# Mutating a minibinder against an ATPase

Our target was an ATPase, or possibly one domain of it: MATTTKNRFYDYVQENLNKYVEVHSYFSSCPLYGEIIEADSLSITLCSRYIDESNPTLNETYTLYLPLSSIISIRTL

We started from this minibinder: GLPELLIVDKSGKEYPILYWLREKDGDNYELSWILLIEKDGKKEKKEGTVTVKKSELRKKIIEIFLEFEKENPDYELEIVEN

The predicted pose of the binder on its target:
């Protein structure tokens, strides 16, 4: 039957849903930051917001769909 | 959410895709993506950014990687259902 091997970070991510994390990924030389708002067996969704109180037209919401297989390390902040 | 997409080469090696949305006022997202493939032992980065209507987001991201598949016959798009 088809493989059900889960990624080594699967349990950590499920245990830390809705928490803000720092992620190191093969896709980026810099750490990635965001709240884990959704996760499944293949990926996590990180959400972060930039708020500029002096100029709200610069406010941004970023939603990142990050493959679990690309994660080097992850930790809650 | 969005579908999970993979690019697969002829040897069966899978290349996951990073993508993200920048939400803007109105009906639109800015959709960005990165694909890191390996060719002859060397990594190659493919990336892009497009503006897409929120209602057409799923259609657009699939179209982008179907076009990649068409232009790169050594690779195939696999759509993985959640």
């Amino acid at each position: 039957m088809a493989t059900t091997t889960k990624n080594r970070f699967y349990d950590y991510v499920q245990e830390n849903l809705n928490k803000y994390v720092e992620v190191h990924s093969y896709f980026s030389s810099c750490p990635l930051y965001g709240e884990i708002i959704e996760a499944d067996s293949l990926s996590i969704t990180l959400c972060s917001r930039y708020i500029d109180e002096s100029n709200p037209t610069l406010n941004e919401t970023y939603t990142l769909y990050l493959p679990l297989s690309s994660i080097i390390s992850i930790r809650t902040l | 959410g969005l579908p999970e997409l993979l690019i697969v080469d002829k040897s069966g090696k899978e290349y996951p895709i990073l993508y993200w949305l920048r939400e803007k006022d109105g009906d639109n997202y800015e959709l960005s993506w990165i694909l890191l493939i390996e060719k002859d032992g060397k990594k190659e980065k493919k990336e892009g950014t497009v503006t897409v209507k929120k209602s057409e987001l799923r259609k657009k991201i699939i179209e982008i990687f179907l076009e990649f598949e068409k232009e790169n016959p050594d690779y195939e798009l696999e759509i993985v259902e959640n």

Every structure and change in binding here was predicted by a computational model rather than measured.

## 1. L2A and L18S

The status of L2A with L18S: predicted affinity fell far below that of the starting design. The binder's loop residue L2 had rested against target Y65, and its L18, on strand 3, against target F27, L64, L66 and P67. The mutant could not be placed reliably on the target. Lost hydrophobic surface was a likely cause, though we could not blame either mutation alone. We kept the starting design.

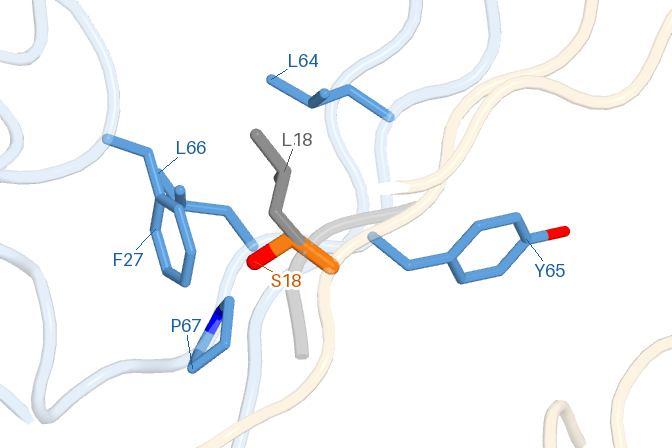
L18S laid onto the earlier design's pose, with the old side chain gray, the new one orange, and target F27 and L64 through P67 blue. These views use one predicted model apiece and draw its polar contacts as dashes; some don't hold up in repeat predictions, and the text doesn't count them.

## 2. L18M and I34L

For L18M with I34L, the computation gave essentially unaltered binding. Binder M18 still met target F27, L64 and L66, though no longer P67, and L34 on strand 4 touched target F27 as the isoleucine had. Hydrophobic side chains of similar size seemed acceptable here, but neither mutation was carried forward.

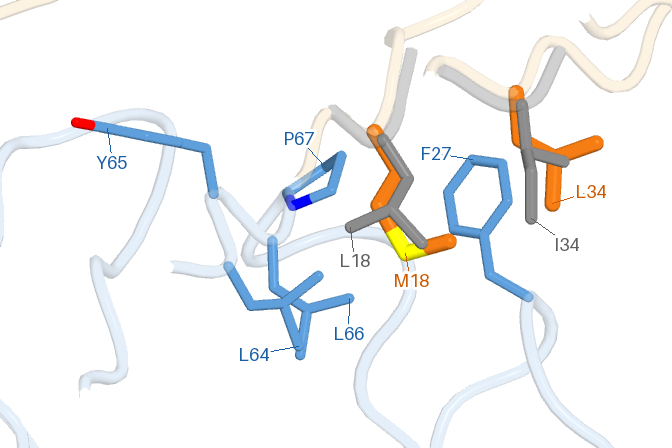
L18M and I34L beside target F27 and L64 through P67.

## 3. L21Q and L36H

Next came L21Q with L36H, and predicted binding worsened sharply. On binder strand 3, L21 had paired its backbone with target T63 and leaned on target Y65, while L36 on strand 4 had touched target F27. No dependable bound arrangement emerged. More polar side chains may have suited those aromatic rings poorly, but their effects could not be separated, and both were dropped.

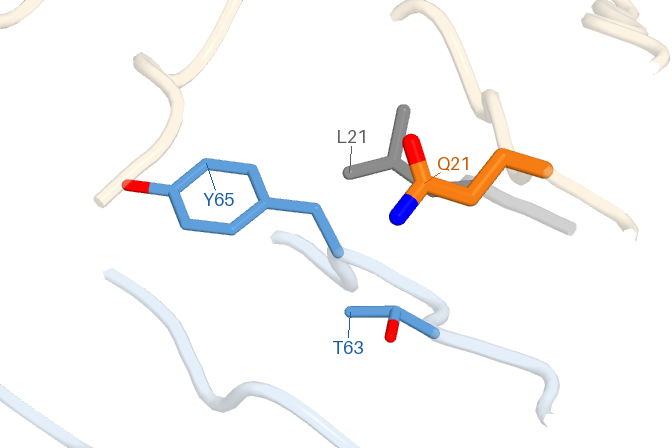
L21Q with target T63 and Y65.

## 4. L18H

With L18H, predicted affinity was greatly diminished versus the best design so far. Binder L18 had nestled among target F27, L64, L66 and P67, and with histidine there, the model found no convincing complex. This time a single mutation was responsible, suggesting that a polar, rigid ring was a poor match for this greasy patch. The leucine stayed.

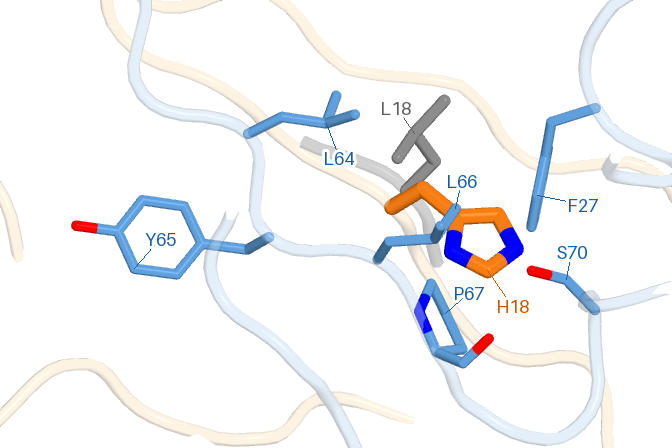
L18H laid onto the earlier design's pose, among target F27, L64 through P67, and S70.

## 5. L21K

Computed binding for L21K was about unchanged. The binder's lysine preserved the backbone hydrogen bond to target T63 and the packing against Y65, while adding packing with T63 and a hydrogen bond to Y65. Remember that lysine has a long hydrocarbon stem beneath its charge. However, binder E23 lost its backbone bond to target T61, perhaps offsetting the gains. The mutant was not adopted.

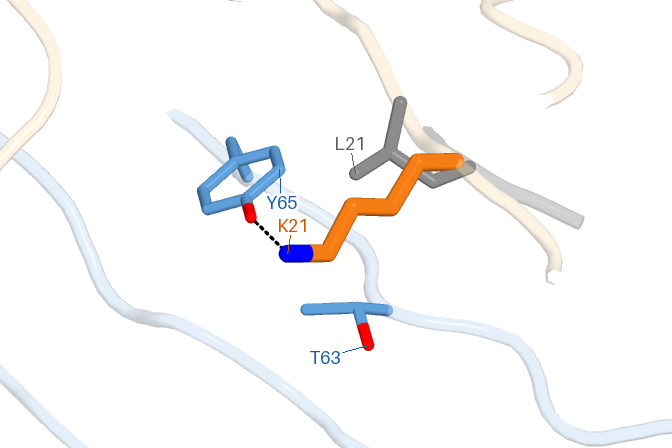
L21K alongside target T63 and Y65.

## 6. E4N

We then came to E4N, and predicted binding improved. On binder strand 1, E4 had touched target L42 and hydrogen-bonded to S43, but its negative charge lay close to that of target D40. Asparagine retained the useful contacts and also hydrogen-bonded to D40. A neutral amide had apparently turned a repulsion into an attraction, and this mutant became the best design so far.

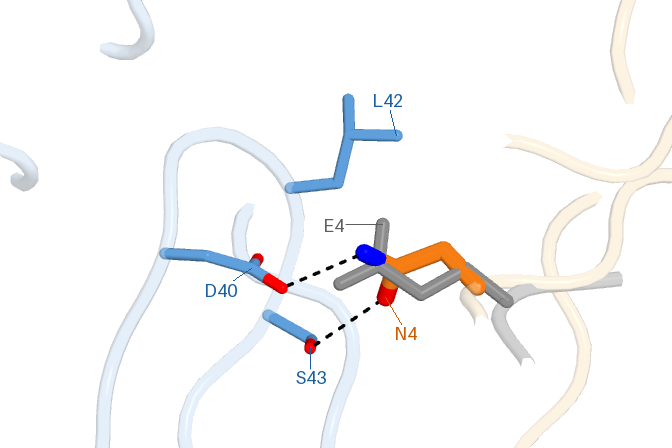
E4N with target D40, L42 and S43.

## 7. L21Y and N82Y

The status of L21Y with N82Y: predicted affinity dropped far below the best design so far. Binder L21 had engaged target T63 and Y65, and N82, at the binder's tail, had lain against target D40. The mutant's position on the target was too uncertain to read contacts from. Either bulky ring might have been hard to accommodate, and we kept neither.

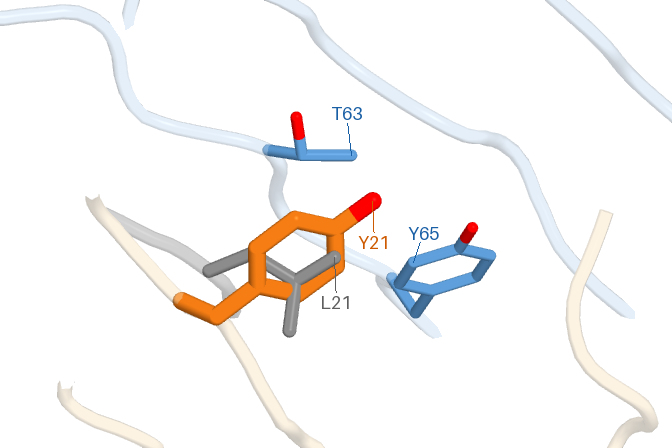
L21Y near target T63 and Y65.

## 8. L2F and L36K

For L2F with L36K, the computation gave much weaker binding. Binder F2 still touched target Y65. Binder K36 retained the contact with target F27, reached Y26 and formed hydrogen bonds with both, while binder L18 lost target P67. The contacts alone did not explain so large a fall. Partly burying a charge among aromatic rings may have been costly, but F2 could also have contributed. Both were discarded.

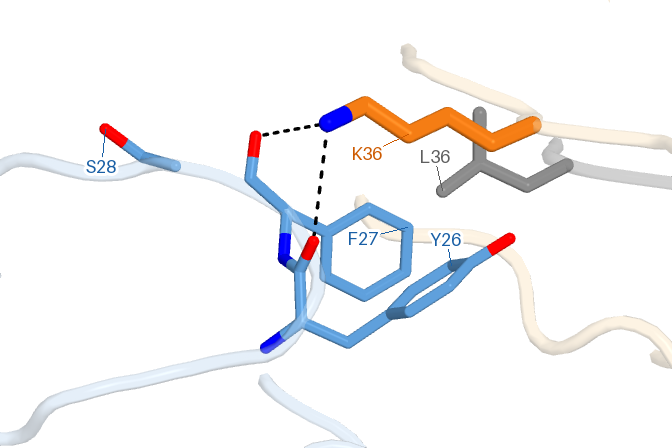
L36K beside target Y26, F27 and S28.

## 9. P16A and N82M

Then it was the turn of P16A with N82M, both in binder loops, and predicted binding worsened. A16 touched target P67 as the proline had, but M82 gave up the contact with target D40 and found no lasting replacement. Losing a polar partner for D40, losing proline's stiffness, or both might account for this. Neither went forward.

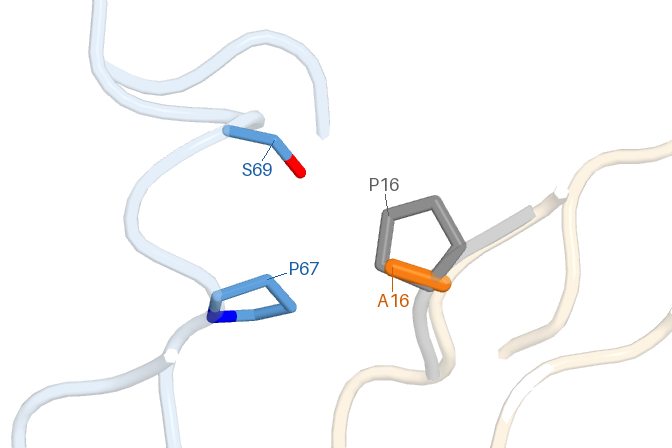
P16A with target P67 and S69.

## 10. Y19L and L21K

With Y19L and L21K, predicted affinity improved over the best design so far. On binder strand 3, L19 preserved the tyrosine's backbone bond and packing with target Y65. Binder K21 again added packing with target T63 and a hydrogen bond to Y65. Meanwhile, binder L18 lost target P67, and binder E23 lost its backbone bond to target T61.

Why the gain? L21K alone had been neutral before E4N was adopted, so perhaps the smaller L19 helped the lysine settle around target Y65, although Y19L was never tried alone. Both joined E4N in the best design so far.

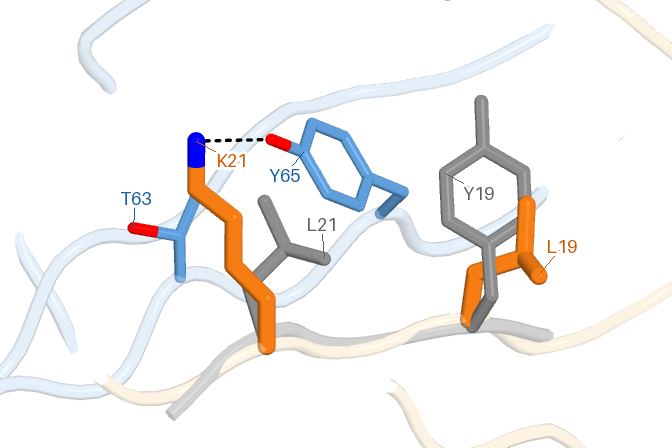
Y19L and L21K beside target T63 and Y65.

## 11. Y75F

Computed binding for Y75F was much as before. This binder loop position had no persistent contact with the target as either tyrosine or phenylalanine, so the hydroxyl probably mattered little to the interface. We left the tyrosine in place.

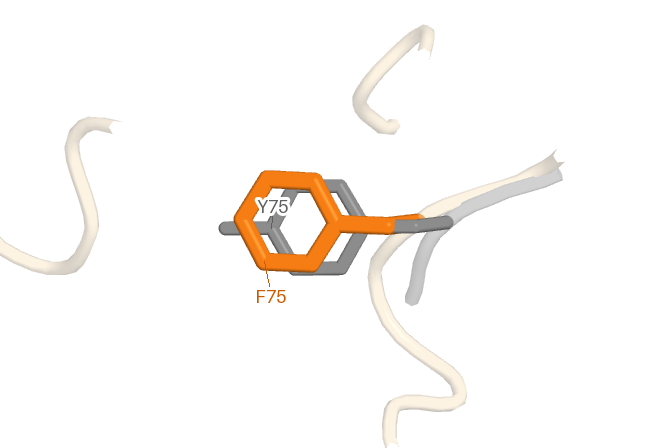
Y75F, with no target residue near enough to draw.

## 12. K21F

That brought us to K21F, and predicted binding worsened greatly. Binder F21 maintained the backbone bond to target T63 and the packing with T63 and Y65, but the hydrogen bond to Y65 disappeared, and binder L19 lost its packing against that tyrosine. A rigid ring with no polar tip may have disturbed the local fit. Since leucine had been acceptable without that hydrogen bond, shape probably mattered. We retained K21.

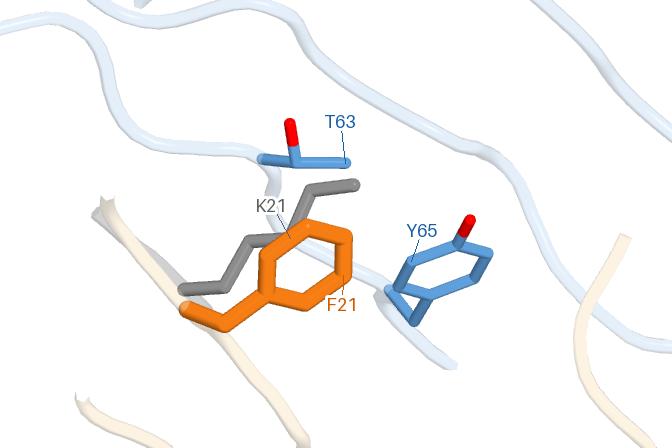
K21F with target T63 and Y65.

## 13. I34V

The status of I34V: predicted affinity stayed about level with the best design so far. Valine, one carbon smaller, still reached target F27 from binder strand 4. Together with the earlier leucine, this suggested some freedom in aliphatic shape here. The mutation was not taken up.

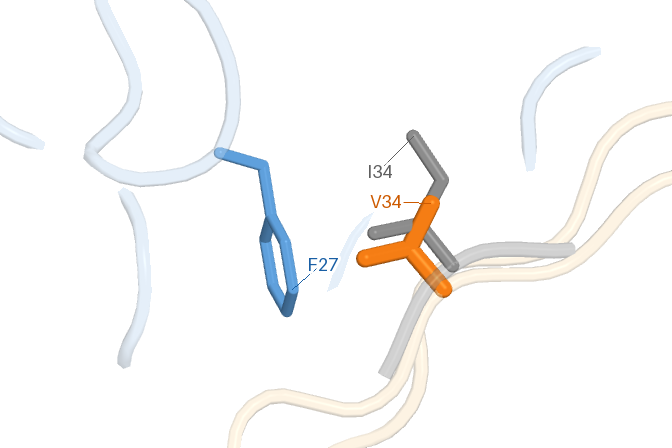
I34V next to target F27.

## 14. L6F

For L6F, the computation gave tighter binding. On binder strand 1, L6 had made no consistent contact with the target, whereas phenylalanine settled against target L42. The larger side chain presumably bridged a gap and covered more of a hydrophobic residue already touched by binder N4 and V80. F6 became part of the best design so far.

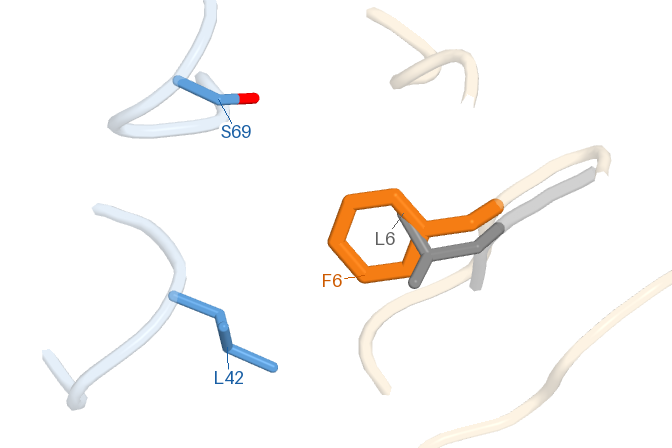
L6F with target L42 and S69.

## 15. N4R

Next it was N4R, and predicted binding worsened steeply. Binder R4 exchanged the asparagine's hydrogen bond to target D40 for a salt bridge, kept the contacts with target L42 and S43, and added packing against S43. Those contacts looked attractive and did not explain the result. Fitting and immobilizing such a long side chain may have cost more than the salt bridge returned. N4 remained.

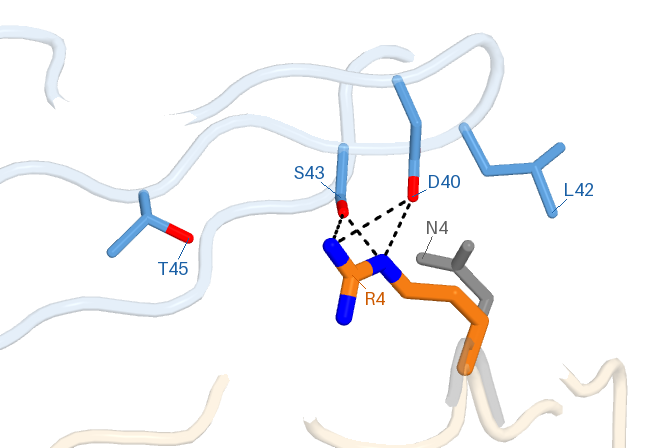
N4R among target D40, L42, S43 and T45.

## 16. I34E

With I34E, predicted affinity was far lower than in the best design so far. Binder E34 still lay against target F27, so no lost contact accounted for the drop. In these surroundings, the carboxylate may have been shielded from water without a compensating partner. This mutant was set aside.

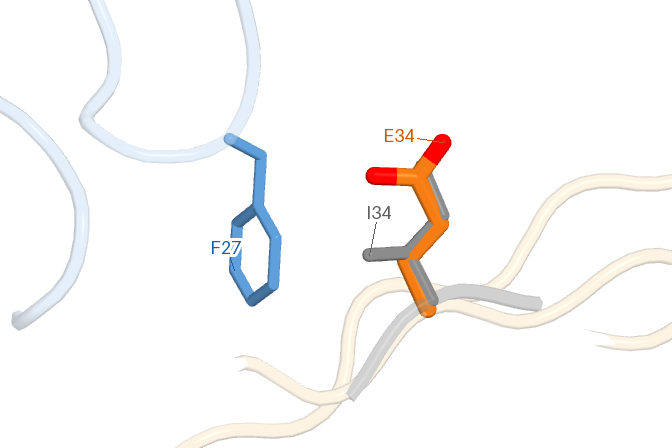
I34E next to target F27.

## 17. W20I and I34E

Computed binding for W20I with I34E was tighter than for the best design so far. On binder strand 3, W20 had pressed against target L64, while I20 only grazed target Y62, T63 and L64. Binder E34 kept the contact with target F27. Elsewhere, binder P16 gained target S70, binder L36 gained target Y26, and binder E78 hydrogen-bonded to the backbone of target M1.

I34E alone had done badly in the same design, so W20I made the difference. Removing the bulky tryptophan may have let the binder resettle or given the glutamate more access to water. We could not tell whether E34 itself helped, because W20I was never tried alone. Both were kept.

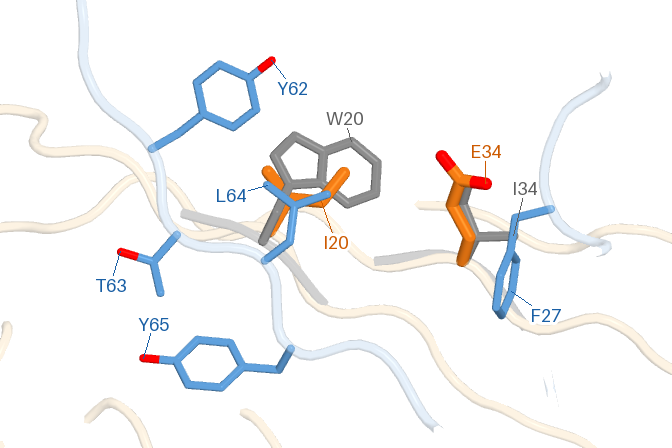
W20I and I34E with target F27 and Y62 through Y65.

## The final design and what the target wanted

Mutant 17 was the best overall, with predicted binding far better than at the start. It carried E4N, L6F, Y19L, W20I, L21K and I34E.

Its sequence was: GLPNLFIVDKSGKEYPILLIKREKDGDNYELSWELLIEKDGKKEKKEGTVTVKKSELRKKIIEIFLEFEKENPDYELEIVEN

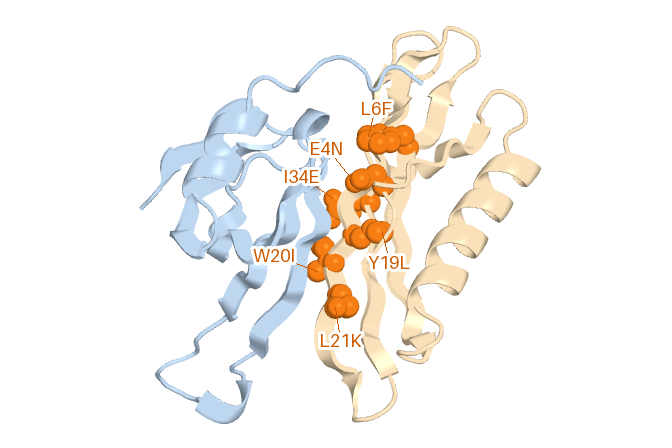
The whole final complex, with the target pale blue, the binder pale orange and the side chains that differ from the start as orange spheres.

So what did the predictions favor? At the center was strand pairing, with the backbones of binder positions 19 and 21 bonded to target Y65 and T63. Leucine at 19 with lysine at 21 was the preferred combination, and beside them binder R22 formed a salt bridge with target E60.

The target's hydrophobic patch of F27, L64 and L66 favored a nonpolar side chain at binder 18, leucine or probably methionine. Binder L36 covered target Y26 and F27, while binder L2, P16 and N82 met target Y65, P67 and D40, respectively. Every mutant that changed those four did worse, though each was changed only in a pair. Around target D40, L42 and S43, the predictions favored a compact, neutral hydrogen-bonding residue at binder 4 and a phenylalanine at 6.

They argued against histidine at binder 18, an aromatic ring at 21, and either glutamate or arginine at 4, even when arginine made a salt bridge. Finally, they favored choosing binder positions 20 and 34 together: with tryptophan at 20, position 34 did best with an aliphatic side chain, and glutamate there was favored only alongside the smaller isoleucine at 20.